The binder covers a mostly helical surface on a LacI family DNA-binding transcriptional regulator from Enterobacter hormaechei, where a patch of valines and isoleucines is bordered by polar and charged side chains. It is a 79-residue minibinder that meets this surface with its first and third helices.

Target sequence: MPGPEQVLAGRPGRVRIEDVAATAGVSMKTVSRVVINEPNVSKSTRARVDAAVEKLRYRPLPSARDLAG

Starting binder sequence: SKEEQAEAIARLIRTRAKELSDMFEKGEIDEKIIEEARSFLKDMKERLERIGVEDPEVWEMLRRLQIFIDLLEGSVEDQ

Predicted complex (target, then binder):
């Protein structure tokens, strides 16, 4: 019953720092630093974390268009 | 000037984000801190709108703080 697909299918998934870290292949501290835009993180690390955040937070749910109309 | 006010707001956002990040690393984030962080986010948004700030960098900083707060909230609910 509990699974990532179950969460995403049932309601907007609540994305945790742990999820972003696992997807990006970095530590939770690194996720924190990238998200708050700390300057001392490499460009490639930023790209991985930002992509993971976007992927996990913007996964297709029934879209707002579907709900609006 | 709008630019000076926008820079002041950006500094407040950056400072709050650092405070939250530091608290996260120490395991100090709880529901009350999340609620206060969301009130801060709302206040900053209202100030940017009232002043008429259109600088996309400042709005992106606010968006990133919102994302961070959302991620922190997800982690707290699992405790």
């Amino acid at each position: 019953m509990p699974g990532p697909e179950q969460v995403l299918a049932g309601r907007p998934g609540r994305v945790r720092i742990e999820d972003v870290a696992a997807t990006a292949g970095v530590s939770m501290k690194t996720v924190s630093r990238v998200v708050i835009n700390e300057p001392n993180v490499s460009k490639s690390t930023r790209a991985r974390v930002d992509a993971a955040v976007e992927k996990l937070r913007y996964r297709p749910l029934p879209s707002a268009r579907d709900l609006a109309g | 000037s709008k630019e000076e006010q926008a820079e002041a707001i950006a500094r407040l956002i950056r400072t709050r984000a650092k405070e939250l990040s530091d608290m996260f690393e120490k395991g100090e984030i709880d529901e009350k801190i999340i609620e206060e962080a969301r009130s801060f986010l709302k206040d900053m948004k209202e100030r940017l709108e009232r002043i008429g700030v259109e600088d996309p960098e400042v709005w992106e900083m606010l968006r990133r703080l919102q994302i961070f707060i959302d991620l922190l909230e997800g982690s707290v609910e699992d405790q």

All structures and outcomes here are computed rather than measured, so real binding may differ. Each variant is made from, and compared with, the parent sequence, meaning the best design up to that point. Replacements always refer to the binder.

## Variant 1: R63H and F68K

Both replacements are in helix 3. Binder R63 has no consistent contact with the target, while F68 rests against target S32, V35 and I36. Predicted binding is far weaker, and no reliable complex emerges. The likely cause is that a charged lysine replaces a ring covering nonpolar surface, although R63H may contribute.

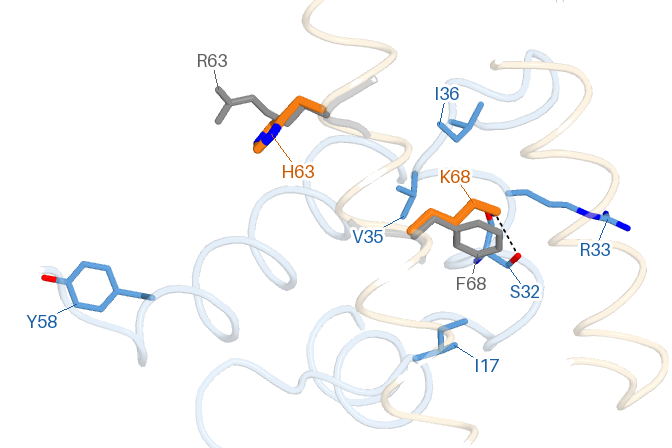
F68K and R63H near target S32, V35 and I36, with old side chains in gray, new ones in orange and target residues in blue. In every panel, a dashed line is a polar contact in that particular model; the description keeps to bonds found in a majority of the models.

## Variant 2: A17Q and L71F

Binder A17 in helix 1 touches target I36, and L71 in helix 3 sits among target V15, I17 and V20. Computed binding drops sharply, leaving the binder's placement uncertain. Both new side chains are larger, so either could crowd a close hydrophobic fit.

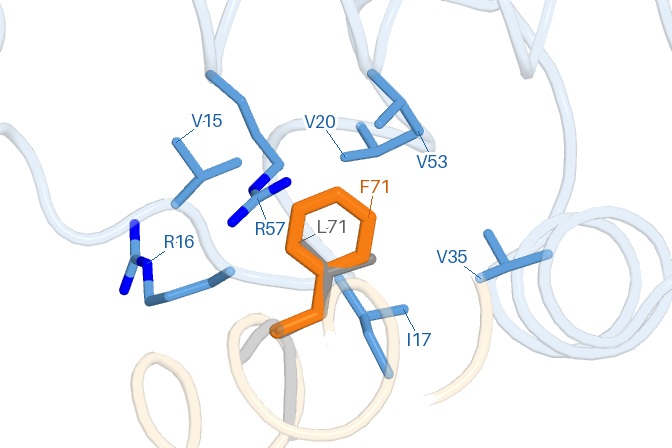
L71F among target V15, I17 and V20, with the variant overlaid on the parent's pose.

## Variant 3: F24Y and S75N

In helix 1, binder F24 lies against target I17 and M28. In helix 3, S75 hydrogen bonds to the backbone of target I17. The pair is predicted to impair binding. Y24 keeps target I17 but loses M28, and N75 gives up the backbone bond, only grazing target R16 and E18. Backbone hydrogen bonds demand precise geometry, which the longer asparagine may miss, but either loss could explain the result.

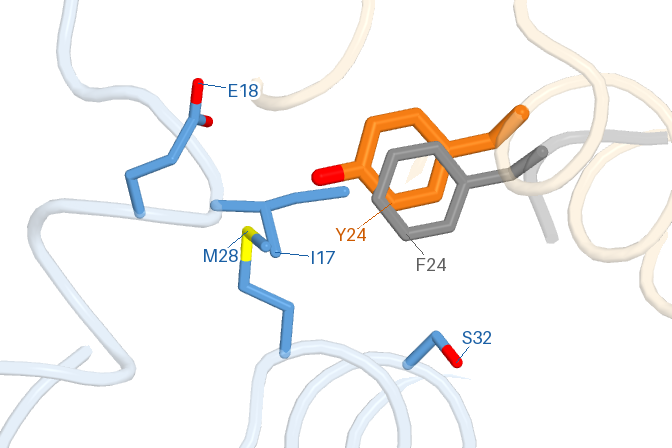
F24Y beside target I17, E18, M28 and S32.

## Variant 4: K18M

Binder K18, in helix 1, only brushes target I36 and E38. With methionine there, predicted binding is essentially unchanged. M18 makes the same glancing contacts, while binder E77 stops packing against target R14. Position 18 seems too peripheral for its charge to matter much, and the parent sequence keeps lysine.

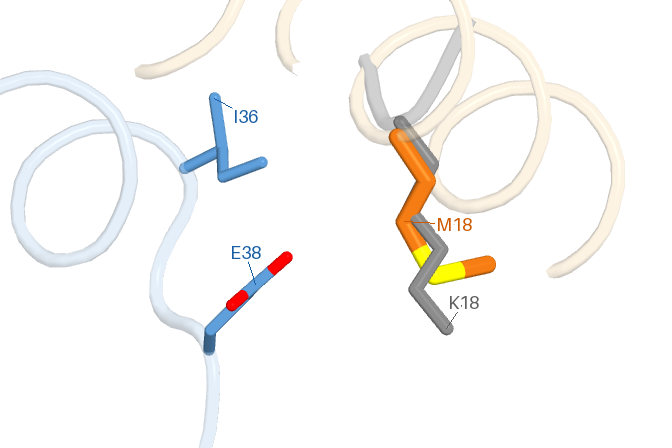
K18M next to target I36 and E38.

## Variant 5: L71T and S75H

These replacements affect adjacent turns of helix 3, where L71 contacts target V15, I17 and V20 and S75 bonds to the target I17 backbone. Predicted binding is greatly reduced, with no dependable pose. Threonine offers less nonpolar surface than leucine and favors helices less, while histidine is much bulkier than serine. Either change could plausibly loosen this end of the helix.

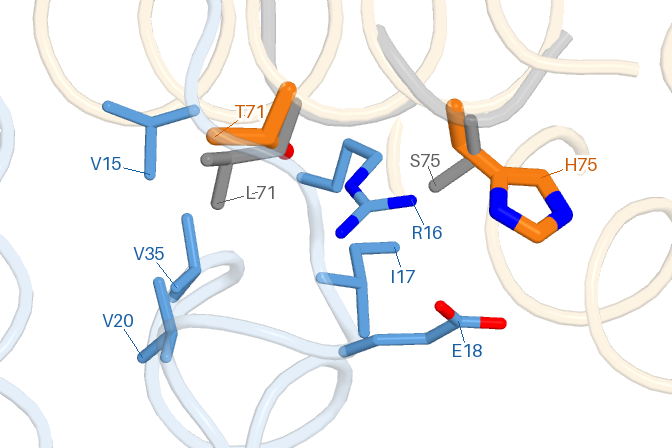
L71T and S75H near target V15, I17 and V20, with the variant placed on the parent's pose.

## Variant 6: I67E and L71Y

Binder I67 leans on target V35 and R57, one helical turn from L71 and its target partners V15, I17 and V20. The combination is predicted to be strongly deleterious, and its bound arrangement is unresolved. Glutamate could in principle pair with target R57, but it would also put charge beside a valine. Tyrosine, meanwhile, may be too large and polar for the leucine's site.

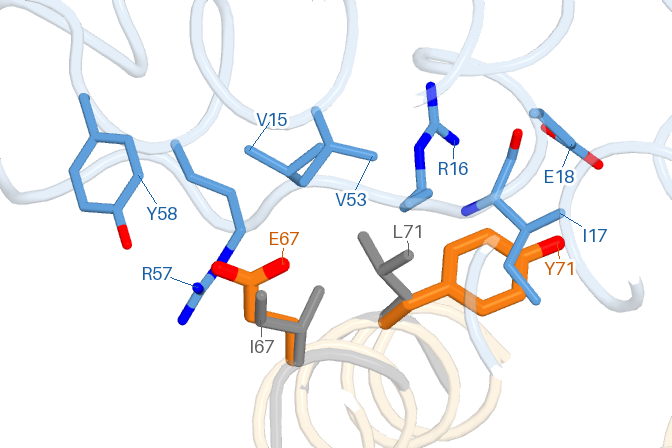
L71Y and I67E near target V15, I17, V53 and R57, superposed on the parent's pose.

## Variant 7: R64Y and L71W

Binder R64 in helix 3 hydrogen bonds to the backbone of target V34 and V35, touches N37 and forms a salt bridge with D50. Binder L71 occupies the aliphatic patch around target I17. Computed binding goes down steeply, and there is no trustworthy complex to inspect. Tyrosine cannot reproduce arginine's charge or its several hydrogen bond donors, and tryptophan probably overfills the patch, so both are suspects.

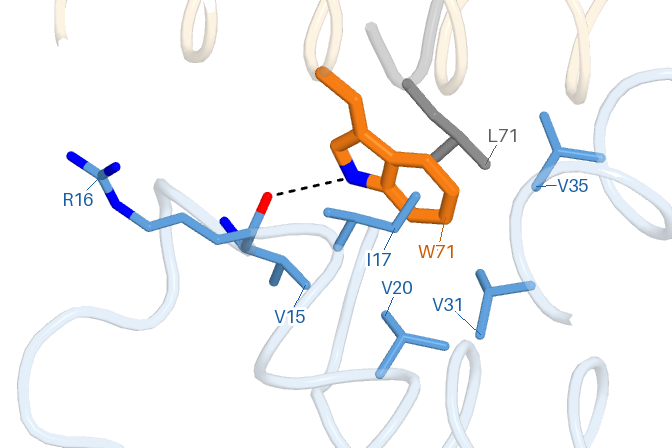
L71W with target V15, I17, V20, V31 and V35.

## Variant 8: K18R and G74A

Both original residues sit at the margin, with binder K18 skimming target I36 and E38, and G74 in helix 3 just reaching target V15 and R16. Predicted binding is much weaker, and the binder has no well-defined position. The parent's light contacts do not explain so large an effect.

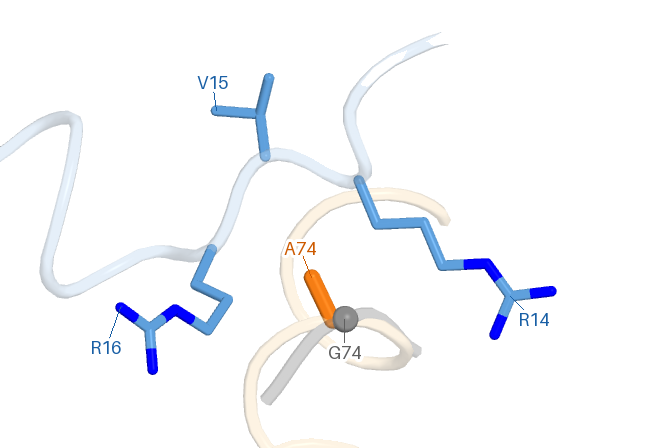
G74A beside target R14, V15 and R16, with the variant overlaid on the parent's pose.

## Variant 9: L71F and S75T

Binder L71 nestles against target V15, I17 and V20, while S75 holds the backbone of target I17. These replacements are predicted to impair binding severely, and no credible pose results. Threonine keeps a hydroxyl, but its extra methyl may disturb the hydrogen bond. Every variant that replaces L71 has fared similarly, which suggests that leucine's shape matters, although each carries a second replacement.

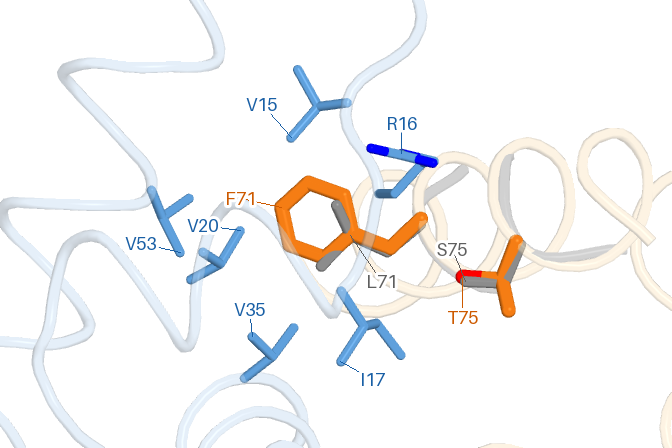
L71F and S75T near target V15, R16, I17 and V20.

## Variant 10: F24W and I67S

Binder F24 covers target I17 and M28, and I67 contacts target V35 and R57. Computed binding falls a long way, without a reliable bound structure. Tryptophan may be too bulky at position 24, and serine probably leaves target V35 less well covered. Their effects cannot be separated here.

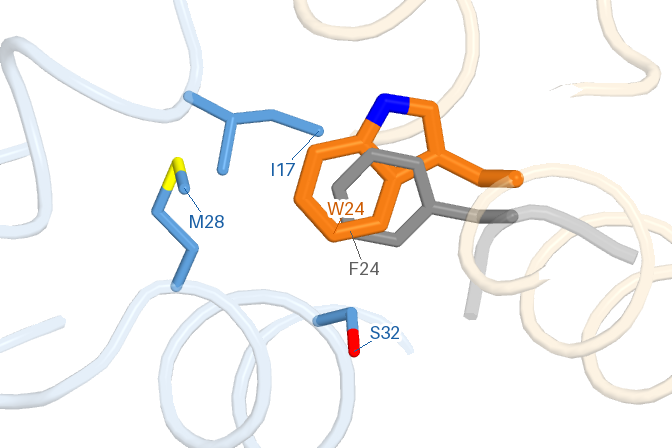
F24W near target I17, M28 and S32.

## Variant 11: F68Y

This replacement adds a hydroxyl to the helix 3 ring that lies over target S32, V35 and I36. Predicted binding is stronger. Y68 retains those contacts, reaches target I17 and hydrogen bonds to target S32. Elsewhere, binder S21 loses its own bond to that serine, and L71 loses contact with target V20. Tyrosine probably suits this mixed site because its ring covers the nonpolar residues while its hydroxyl satisfies the polar one. F68Y joins the parent sequence.

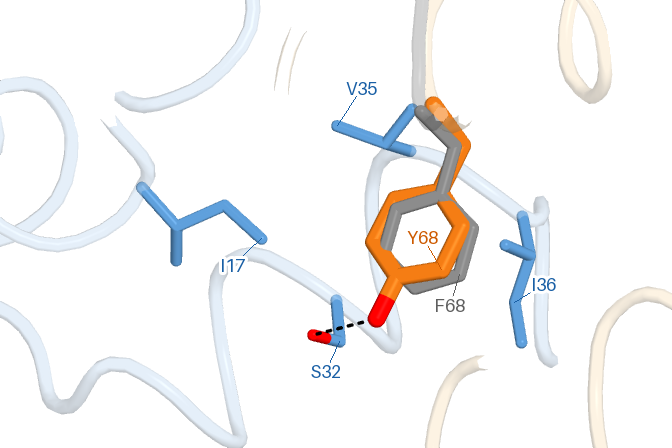
F68Y against target I17, S32, V35 and I36.

## Variant 12: L72Y and D78S

Toward the end of helix 3, binder L72 touches target I17, and D78 lies against target R16 in a salt bridge. Predicted binding is greatly reduced. Y72 still contacts target I17, but S78 hardly reaches R16. Added contacts from binder S21 to target I36 and from binder L71 to target V20 do not compensate. The lost charge pair is the most visible explanation, though the larger residue at 72 may also carry a cost.

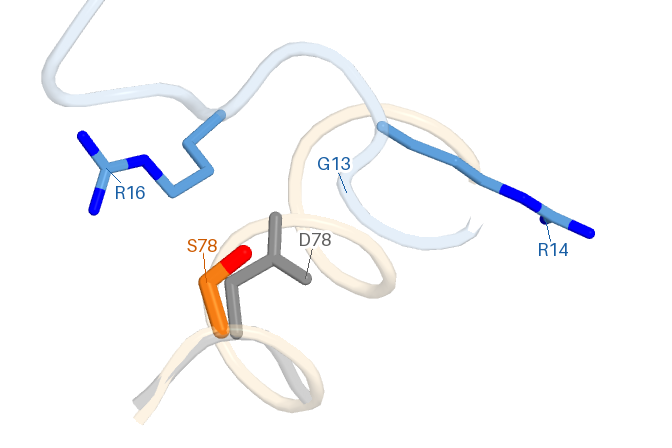
D78S near target G13, R14 and R16.

## Variant 13: Q66I and E73Q

Binder Q66 and E73 are both in helix 3, and neither makes a lasting contact with the target. Computed binding goes up. The new residues do not engage the target either, but binder L71 regains its contact with target V20. An indirect effect on how the helix sits is possible, though the contacts reveal neither the mechanism nor which replacement matters. Both are carried into the parent sequence alongside F68Y.

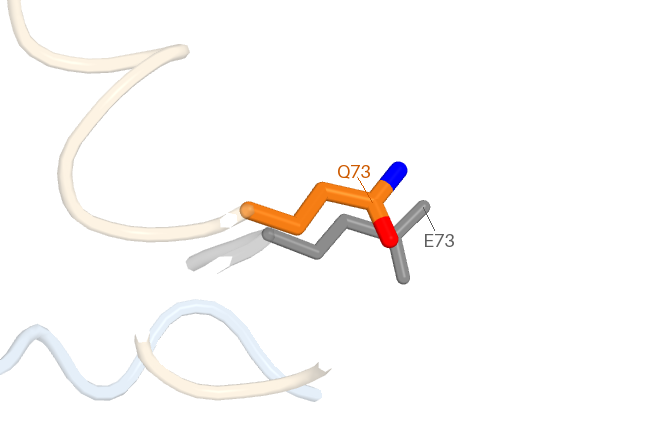
E73Q on the binder, with no target residue near enough to be drawn.

## Variant 14: G74A

In the current parent sequence, G74 makes only faint contact with target R14, V15 and R16. Alanine is predicted to be neutral. It settles against target R14 and R16, but a small contact with flexible arginines probably adds little. Glycine stays.

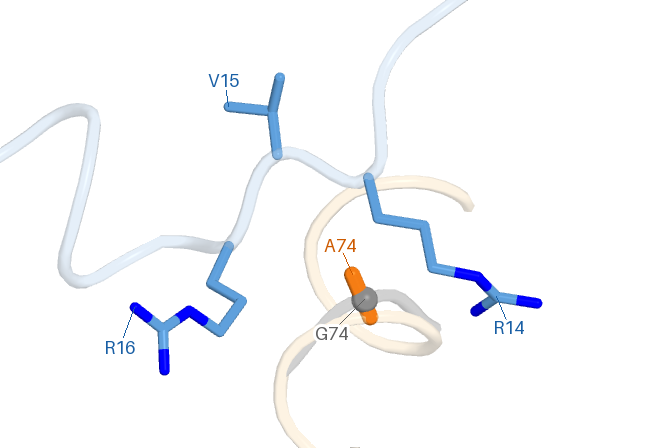
G74A alongside target R14, V15 and R16.

## Variant 15: K45R and G74A

Binder K45 is in helix 2 and has no regular target partner, while G74 lies at the edge of target R14, V15 and R16. Predicted binding is about the same. A74 again meets the two target arginines, and R45 stays out of the interface, as might be expected of a conservative change in that helix. Neither replacement is kept.

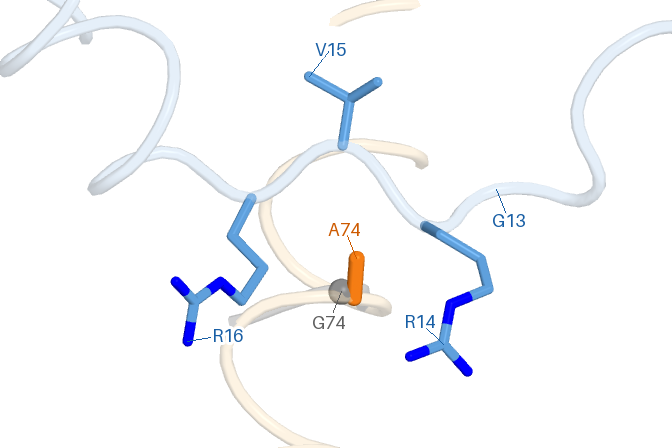
G74A near target R14, V15 and R16, with the parent binder overlaid on the variant's pose.

## Variant 16: A17L and R64F

Binder A17 touches target I36. Binder R64 bonds to the backbone of target V34 and V35, rests on V35 and N37, and pairs with D50. The variant is predicted to be highly deleterious. L17 still meets target I36, but F64 keeps only the contact with target N37.

The interface also rearranges. Binder W59 and I66 pick up target A64 and L67, respectively, binder L71 trades target V20 for V35, and binder I67 loses target R57. The likeliest reading is that added hydrophobic contact cannot replace arginine's polar network, although the bulkier L17 may share responsibility.

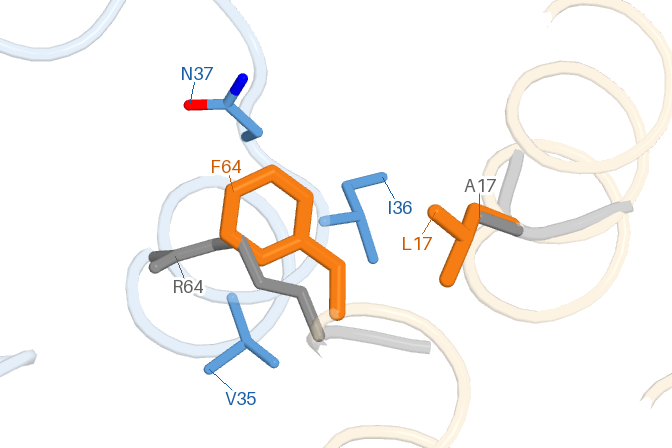
R64F and A17L near target V35, I36 and N37, with the parent binder placed on the variant's pose.

## Variant 17: K18R

Binder K18 sits just within reach of target I36 and E38. With arginine in its place, predicted binding is effectively unchanged. R18 contacts target E38 and forms a salt bridge, but a charge pair at the rim competes with water and may yield little net gain. The replacement is not kept.

K18R and G74A are thus each neutral on this parent sequence, although together they sharply reduce computed binding in the starting design. Either the combination or the different background could account for that.

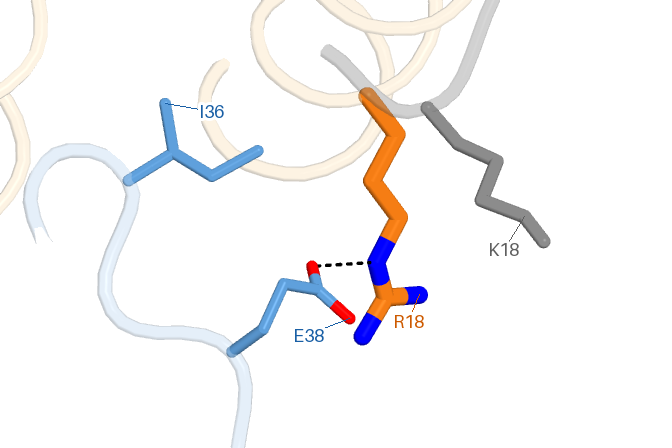
K18R beside target I36 and E38.

## The resulting design and what the target favors

The best design is variant 13, which carries Q66I, F68Y and E73Q. Its predicted binding is far stronger than that of the starting design, and its interface is modelled with confidence.

Final binder sequence: SKEEQAEAIARLIRTRAKELSDMFEKGEIDEKIIEEARSFLKDMKERLERIGVEDPEVWEMLRRLIIYIDLLQGSVEDQ

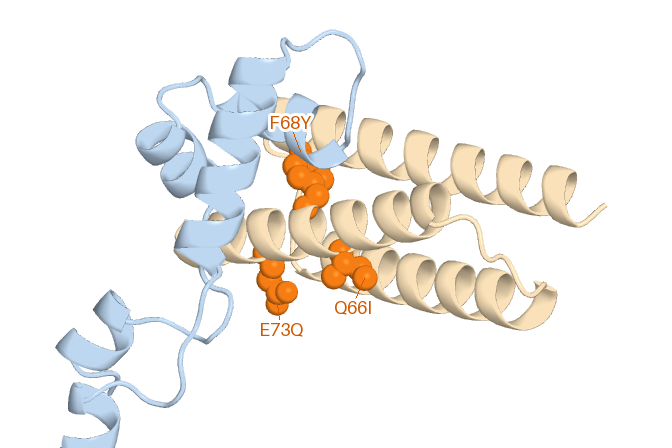
The whole final complex, with the target in pale blue, the binder in pale orange and side chains that differ from the start as orange spheres.

The predictions favor a closely fitted hydrophobic center built mainly from helix 3. Binder L71 lies against target V15, I17 and V20, and I67 against target V35 and R57. Helix 1 supports them, with the small A17 on target I36 and F24 on target I17. At binder position 68, tyrosine combines packing with a hydrogen bond to target S32, and it is the only replacement predicted to improve binding when made alone.

Around that center, the predictions favor matched polar groups. Binder R64 engages target D50 and the V34 and V35 backbone, while the short S75 bonds to the target I17 backbone and to E18. Acidic side chains meet the basic rim, with binder E25 facing target K29, D70 facing target R57, and D78 facing target R14 and R16. Extra peripheral contacts from binder positions 18 and 74 bring no clear predicted gain.

The evidence on what to avoid comes from paired replacements, so it is less certain for any single position. Within that limit, the predictions favor keeping aromatic or polar residues out of position 71, charges out of 67 and 68, and extra bulk out of 17, 24 and 75, while preserving a nonpolar side chain at 67, the arginine at 64 and the acid at 78.